Mutating a nanobody against primosome assembly protein PriA

Target, from Enterobacteriaceae PriA: MPVAHVALPVPLPRTFDYLLPEGMTVKAGCRVRVPFGKQQERIGVVVSVSDVSELPLNELKAVVEVLDVEPVFTHSVWRLLLWAADYYHHPIGDVLFHALPIFTAPGAACGERADVVLVCH

Starting nanobody: EVKLVESGGGLVQPGGSLRLSCAASGSTSLLVIMGWYRQTPGKQRDLVADIIVNGDTRYGDSVKGRFTISRDNTKNTVYLQMNSLKPEDTAVYYCYGNLGQTADYWGQGTQVTVSS

Predicted complex (target, then binder):
């Protein structure tokens, strides 16, 4: 069962692990909708996909929806942001979500995806 | 194994106050979300309040301005200060918590009764 390692806009220096339902695929750098706590959902950015988690897989919730076909950052910006989060030991979600209004790839304008919580301004 | 233990429930007169506590044990990780739901017989559990490890809070509409949630991350404990209590606040109050991406952990519940 694939596991998505998702960066969320919370101040923790780690990703959150979610199962990818059968037939769902996602690339690193794409946004996903995930459950977070009780009766809440958040938009996150997939950092990586693997077959393992530090938590038991039967305890993980699943990704609700994949929001992007292609990564929301250019390749060079993506690498810079990941490097910066690691080097400065800064919460990966804070790094990525503060960068979204500034560095999103062309054609990922807000409003074109009206159900997305993220705001480009 | 995570275990949540509530305390502080009881009988109180209308307009009175109570403070609920919930301590988490058996987890090596700090619970990301902790909070309270309440339930009256025959109804679903309703959100009272929850709080994220960073202090962000959410309240049910019927308790805004009267209840205050807080947490002590060093004790892995969440508190609910209930002021200006009304008879309609009578319910079993359940503590809950989770690691964000996991299923919920629930306490056994503590009864709060607001009656003259």

Numbering is sequential along each chain, with no antibody scheme. Every structure and outcome here is a computed prediction, and none comes from an assay.

The site on the target is mostly loops: 10–14, 36–40, and E54, L55, L60 and K61. Strands contribute F16, D17, Y18, P35 and R42, and a helix adds E59. The nanobody meets it with all three CDRs and framework residues Y37 and W106. Each mutant is made from the incumbent, the best design so far, and compared with it.

Mutant N54V+R58W is annotated as affinity-lowering in the prediction. In CDR2, N54 lies against target P11, while R58 touches target Q40 and hydrogen-bonds the K38 backbone. The mutant has no reliable pose. Tryptophan may lack arginine's flexible reach, but either mutation could be responsible.

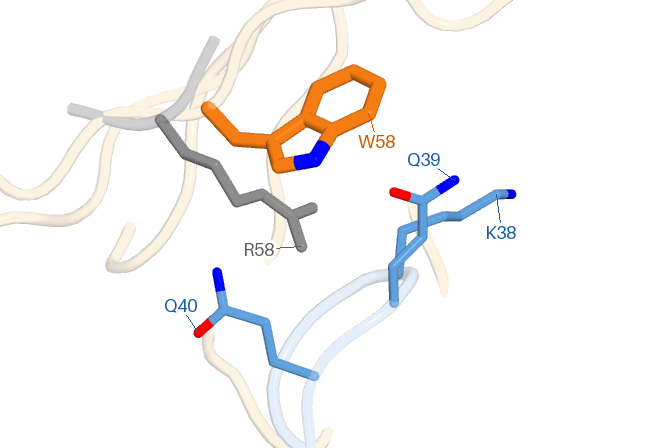
R58W near target K38, Q39 and Q40, with the old side chain gray, the new one orange and target residues blue. Dashes in these pictures mark polar contacts in a single prediction; the text follows the consensus of the predictions, so the two can differ.

The predicted affinity of I52V+D104K comes out behind, and its placement is uncertain. I52 in CDR2 only grazes target F36 and R42, whereas D104 in CDR3 forms a salt bridge with target K38. Putting one lysine beside another is the likelier problem.

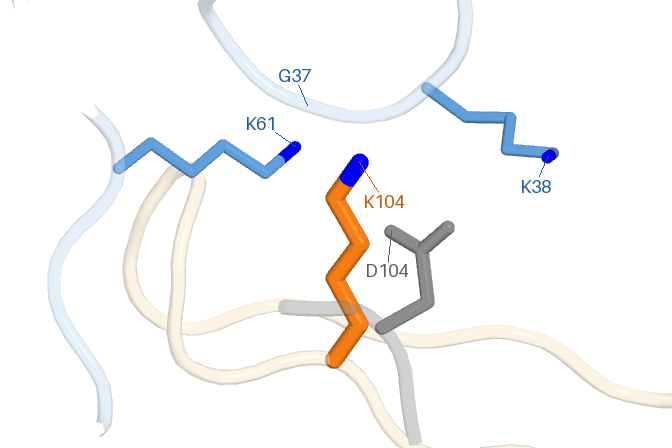
D104K laid onto the earlier pose, with target G37, K38 and K61.

With I33L, the binder is expected to bind less readily. I33 in CDR1 rests on target F36, and the leucine version cannot be placed with confidence. The two residues are isomers, so shape seems to matter here beyond hydrophobicity.

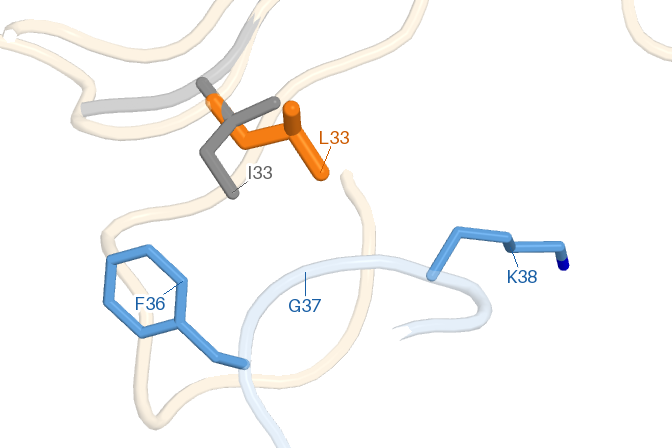
I33L beside target F36, G37 and K38.

D50P+Q101N is predicted to lower affinity and yields no dependable pose. D50 in CDR2 hydrogen-bonds target Q40, which proline cannot do. Q101 in CDR3 lies against target F16, D17, Y18 and L55 and pairs backbones with K61. This mutant cannot separate the two effects.

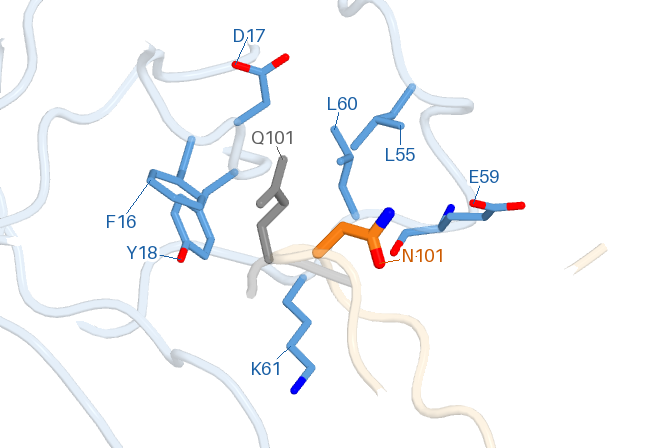
Q101N laid onto the earlier pose, with target F16, D17, Y18, L55, L60 and K61.

The computed affinity of N54Y+G100A comes out ahead, making it the incumbent. Y54 extends the contact with target P11 to V10. A100 in CDR3 keeps glycine's backbone hydrogen bond to target G37 and adds a methyl group against F16 and F36. The bond from D50 to target Q40 is lost. Added nonpolar contact plausibly explains the gain, though neither mutation is isolated.

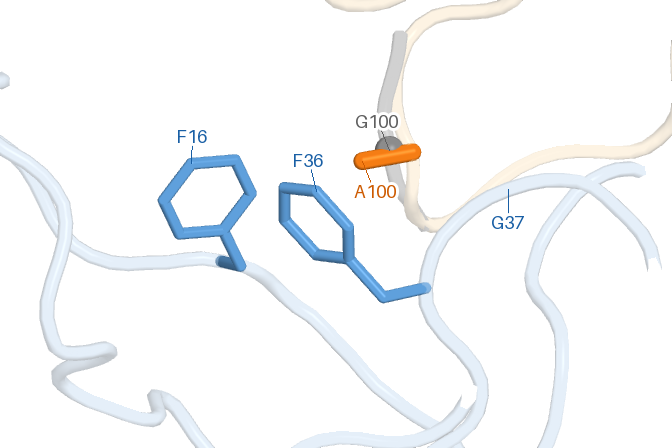
G100A with target F16, F36 and G37.

Carrying Y54F+A100W, the binder is predicted to bind less readily. The pose shifts, and F54 only brushes target P11 and L12. W100 lies on target R14 and L55, giving up F16, F36 and the G37 bond, while V32 in CDR1 also leaves F36. Tryptophan looks too large for the space alanine fills.

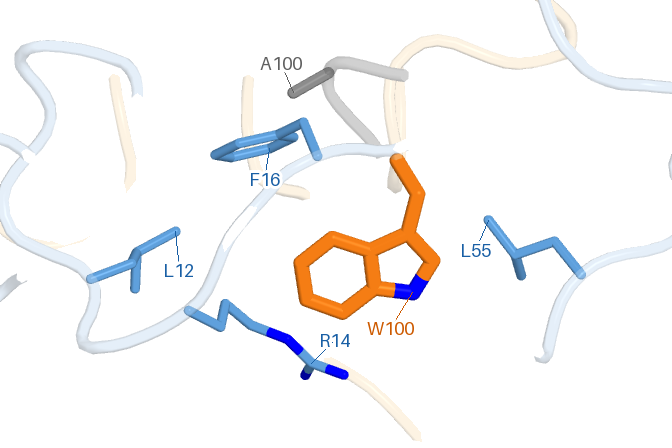
A100W with target L12, R14, F16 and L55, the old binder laid onto the new pose.

V32P+R58S is annotated as strongly affinity-lowering in the model, with no credible pose. V32 packs against target F36, and proline may distort its loop. Serine is probably too short to replace the contacts of R58 with target K38 and Q40.

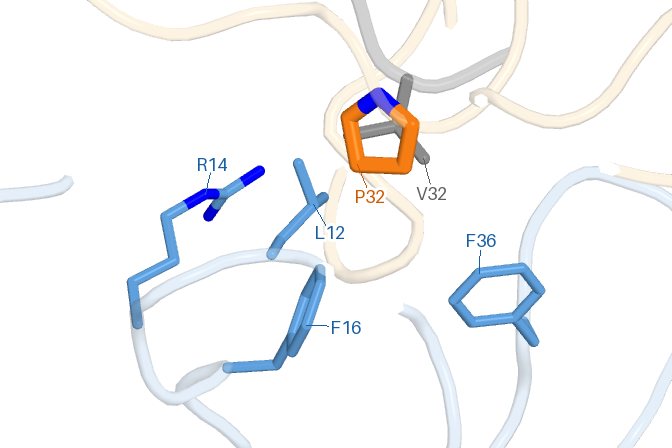
V32P near target L12, R14, F16 and F36.

The predicted affinity of Q101N alone comes out ahead, and it becomes the incumbent. The shorter amide lets go of target L55 but keeps F16, Y18 and the hydrogen bonds to the D17 and K61 backbones. Y96 in CDR3 gains a bond to the target K38 backbone, V32 reaches target L12, and Y54 moves there from V10 and P11. The D104 salt bridge disappears. Asparagine may seat the loop better, which casts suspicion on D50P in the earlier pair, although the background differs.

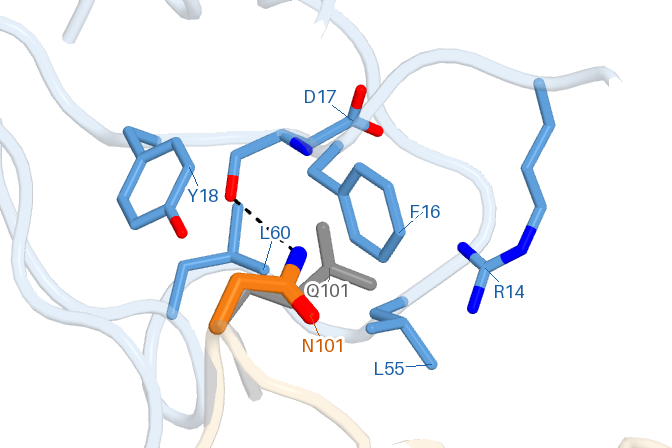
Q101N among target R14, F16, D17, Y18, L55 and L60.

With Y96E+N101L, the binder is expected to bind less readily. E96 still touches target K38 but loses the backbone bond. L101 packs on target F16 and F36, abandoning Y18 and the bonds to D17 and K61. The D104 salt bridge returns, apparently without making up for these losses.

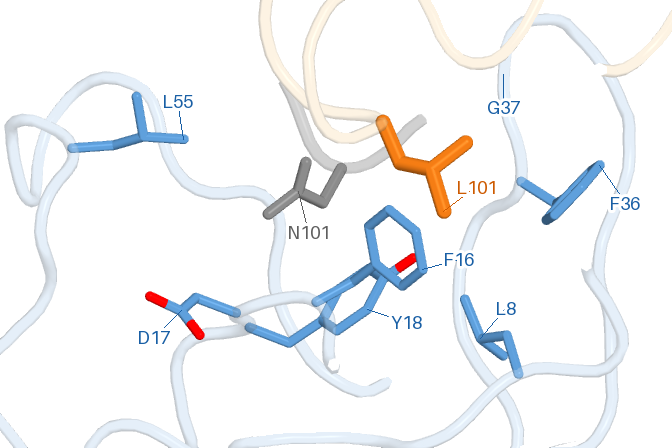
N101L with target L8, F16, D17, Y18, F36, G37 and L55.

S29F is annotated as affinity-preserving in the prediction, so the incumbent stays. S29 in CDR1 has no steady contact, while F29 reaches target R14, E54 and L55. Added contact on this partly charged patch evidently need not improve a design.

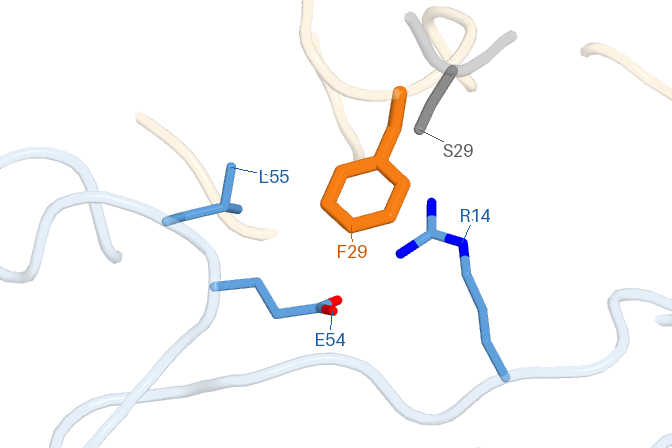
S29F beside target R14, E54 and L55.

The computed affinity of N101K comes out far behind, with no trustworthy pose. Lysine is long and charged, and probably suits neither the rings of target F16 and Y18 nor the short reach to the D17 backbone.

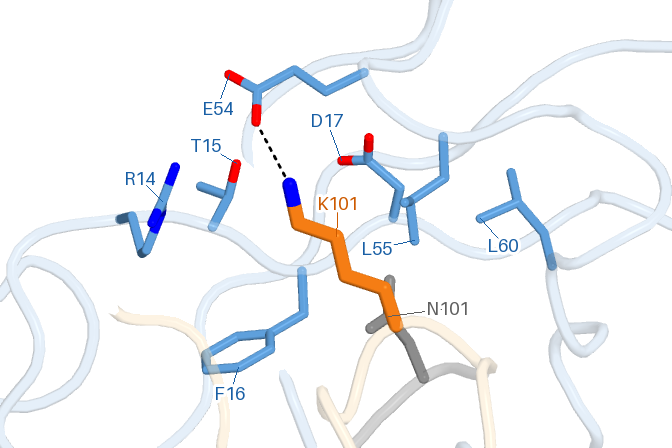
N101K with target R14, F16, D17, E54, L55 and L60.

Given Y96F+D104I, the binder is predicted to bind much less readily, and its position is unresolved. Both original residues touch target K38. The mutations remove a hydroxyl able to bond its backbone and a negative charge near its side chain, and either loss could matter.

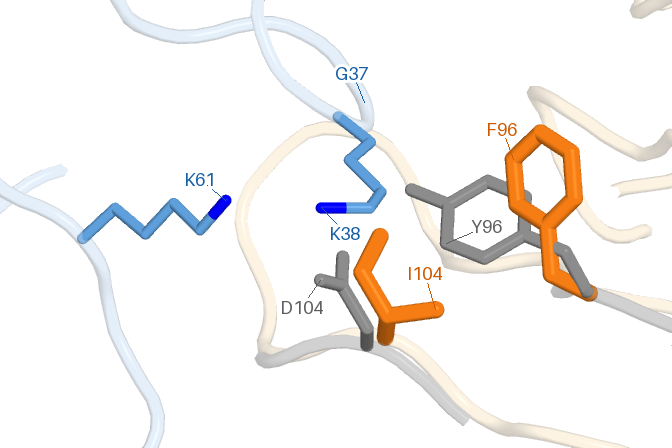
D104I and Y96F near target G37, K38 and K61.

V32S+T102S is predicted to lower affinity. S32 trades valine's packing on target L12, F16 and F36 for a hydrogen bond to R14. Position 102 in CDR3 skims target L55, E59 and K61 either way. A103 gains a backbone bond to target E59 and D104 regains its salt bridge, but Y96 loses its bond. The lost hydrophobic packing is the more likely cause.

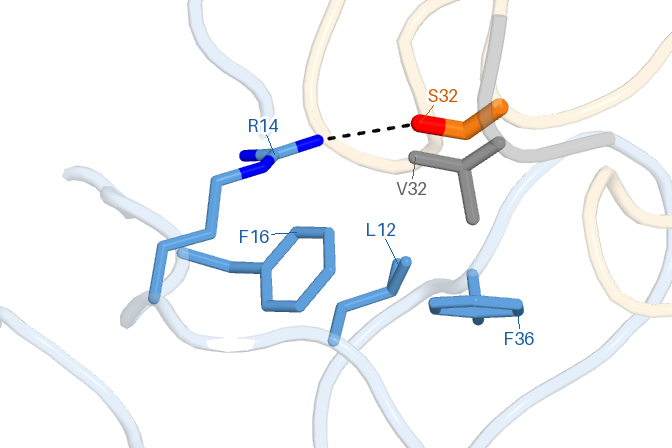
V32S with target L12, R14, F16 and F36.

The predicted affinity of D50Q+N98L comes out far behind, and no pose is convincing. In this incumbent D50 hydrogen-bonds target Q40, and N98 in CDR3 sits against target G37. Longer or bulkier side chains may crowd either spot.

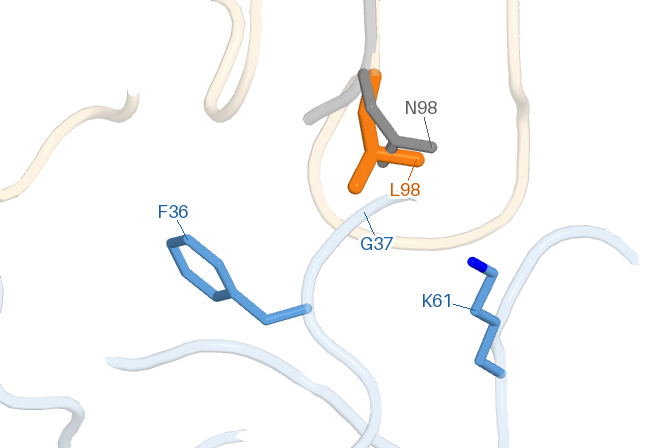
N98L laid onto the earlier pose, with target F36, G37 and K61.

With D50Y+L99V, the binder is expected to bind much less readily and has no settled placement. A large ring replaces the small partner of target Q40. L99 in CDR3 makes only glancing contact with target R14, F16 and L55, though it could help shape the loop.

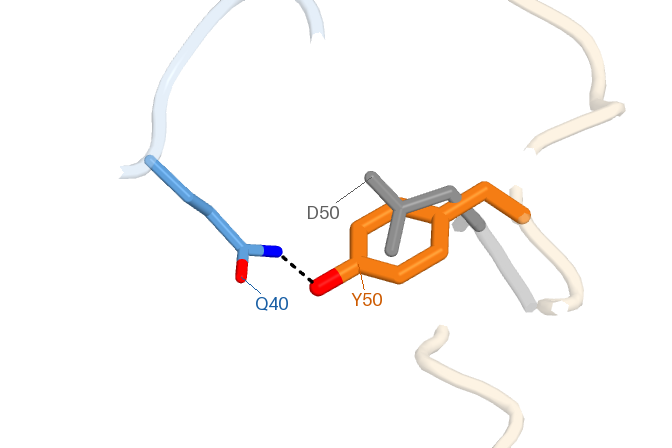
D50Y beside target Q40.

N101L+T102Q is annotated as affinity-lowering in the model. Q102 gains packing on target L55 and L60, but L101 again moves toward F36 and loses the D17 and K61 bonds. V32 and Y54 also leave target L12. Both leucine mutants suggest that position 101 prefers a polar anchor.

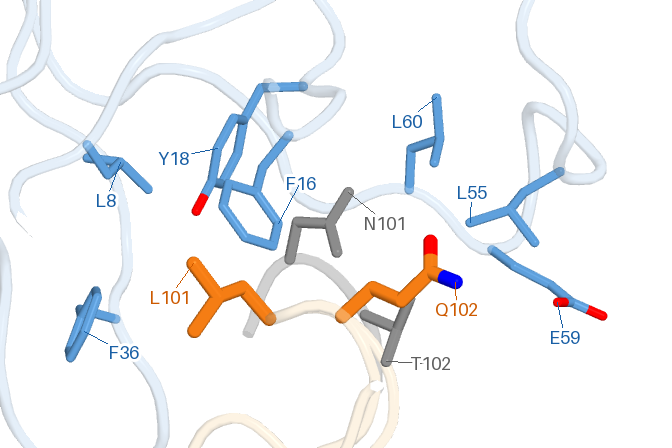
N101L and T102Q with target L8, F16, Y18, F36, L55, E59 and L60.

The computed affinity of N98I+L99V comes out far behind, without a reliable pose. Two beta-branched residues may strain CDR3 where N98 meets target G37. Neither mutation is tested alone, so the blame cannot be divided.

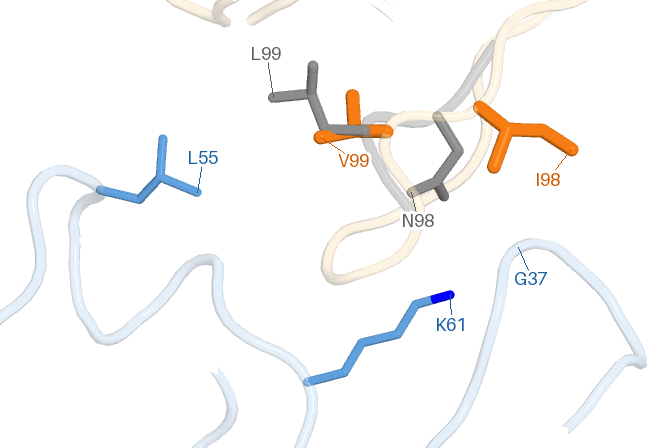
N98I and L99V near target G37, L55 and K61.

With D104V, the binder is predicted to bind much less readily. V104 still touches target K38, but Y96 loses both its packing and its bond there, and N98 leaves target G37. The incumbent shows no salt bridge at 104, so aspartate may instead help by organizing its neighbors around the lysine.

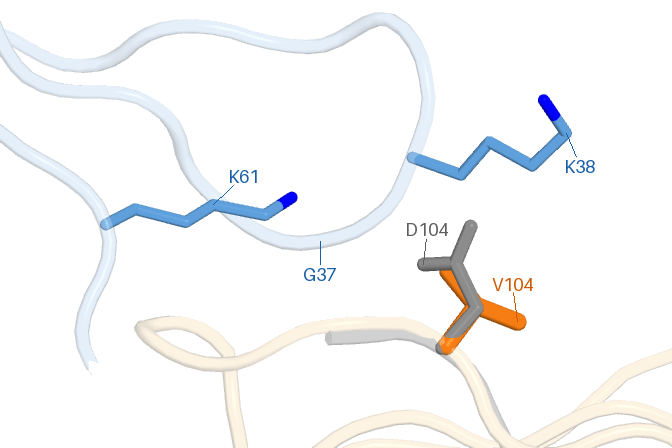
D104V with target G37, K38 and K61.

S29F+Y54G is annotated as affinity-enhancing in the prediction and becomes the incumbent. F29 rests on target R14. G54 gives up tyrosine's contact with target L12 and just brushes P11, while neighboring V53 now packs on P11 and V32 leaves L12. Since S29F alone comes out even, the gain appears to need Y54G, by itself or in combination. Glycine may let CDR2 settle closer.

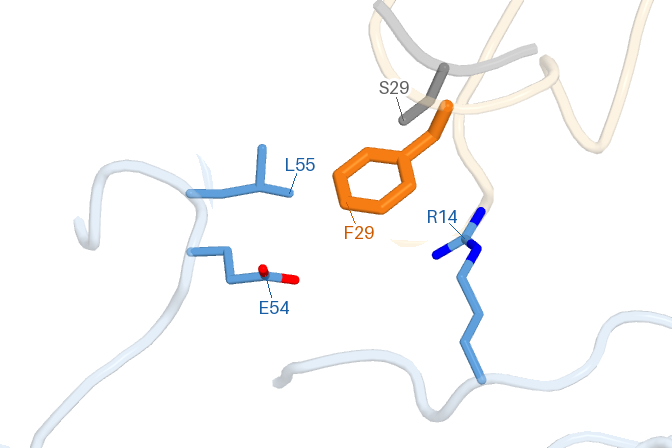
S29F near target R14, E54 and L55.

This last incumbent is the best design overall, carrying S29F+N54G+G100A+Q101N relative to the start. Its predicted binding is far better than the starting nanobody's, with moderate confidence in the modelled interface.

Final nanobody: EVKLVESGGGLVQPGGSLRLSCAASGSTFLLVIMGWYRQTPGKQRDLVADIIVGGDTRYGDSVKGRFTISRDNTKNTVYLQMNSLKPEDTAVYYCYGNLANTADYWGQGTQVTVSS

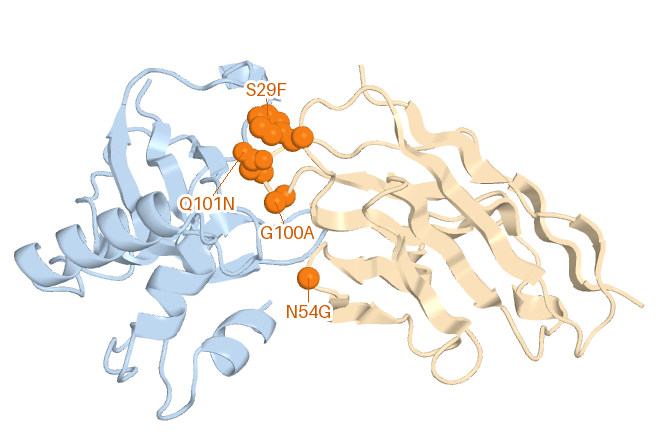
The final complex, with the target pale blue, the binder pale orange and side chains that differ from the start as orange spheres.

The predictions favor a binder that covers target F16 and F36 with modest nonpolar side chains: V32 and A100 on both rings, and I33 and I52 on F36. They favor a short amide at 101, lying on target F16 and Y18, with hydrogen bonds to the D17 and K61 backbones, while A100 pairs backbones with G37. Target K38 is best surrounded by Y37, Y96, W106 and an aspartate at 104. At the edges, V53 covers target P11 and L12 beside a glycine at 54, R58 meets Q40, and F29 on R14 is tolerated.

The predictions disfavor leucine at 33, lysine at 101 and valine at 104, each tested alone. From paired mutants, and so less certainly, they also argue against bulk at 100, leucine at 101, serine or proline at 32, a positive charge facing target K38, and replacing D50, R58, Y96, N98 or L99.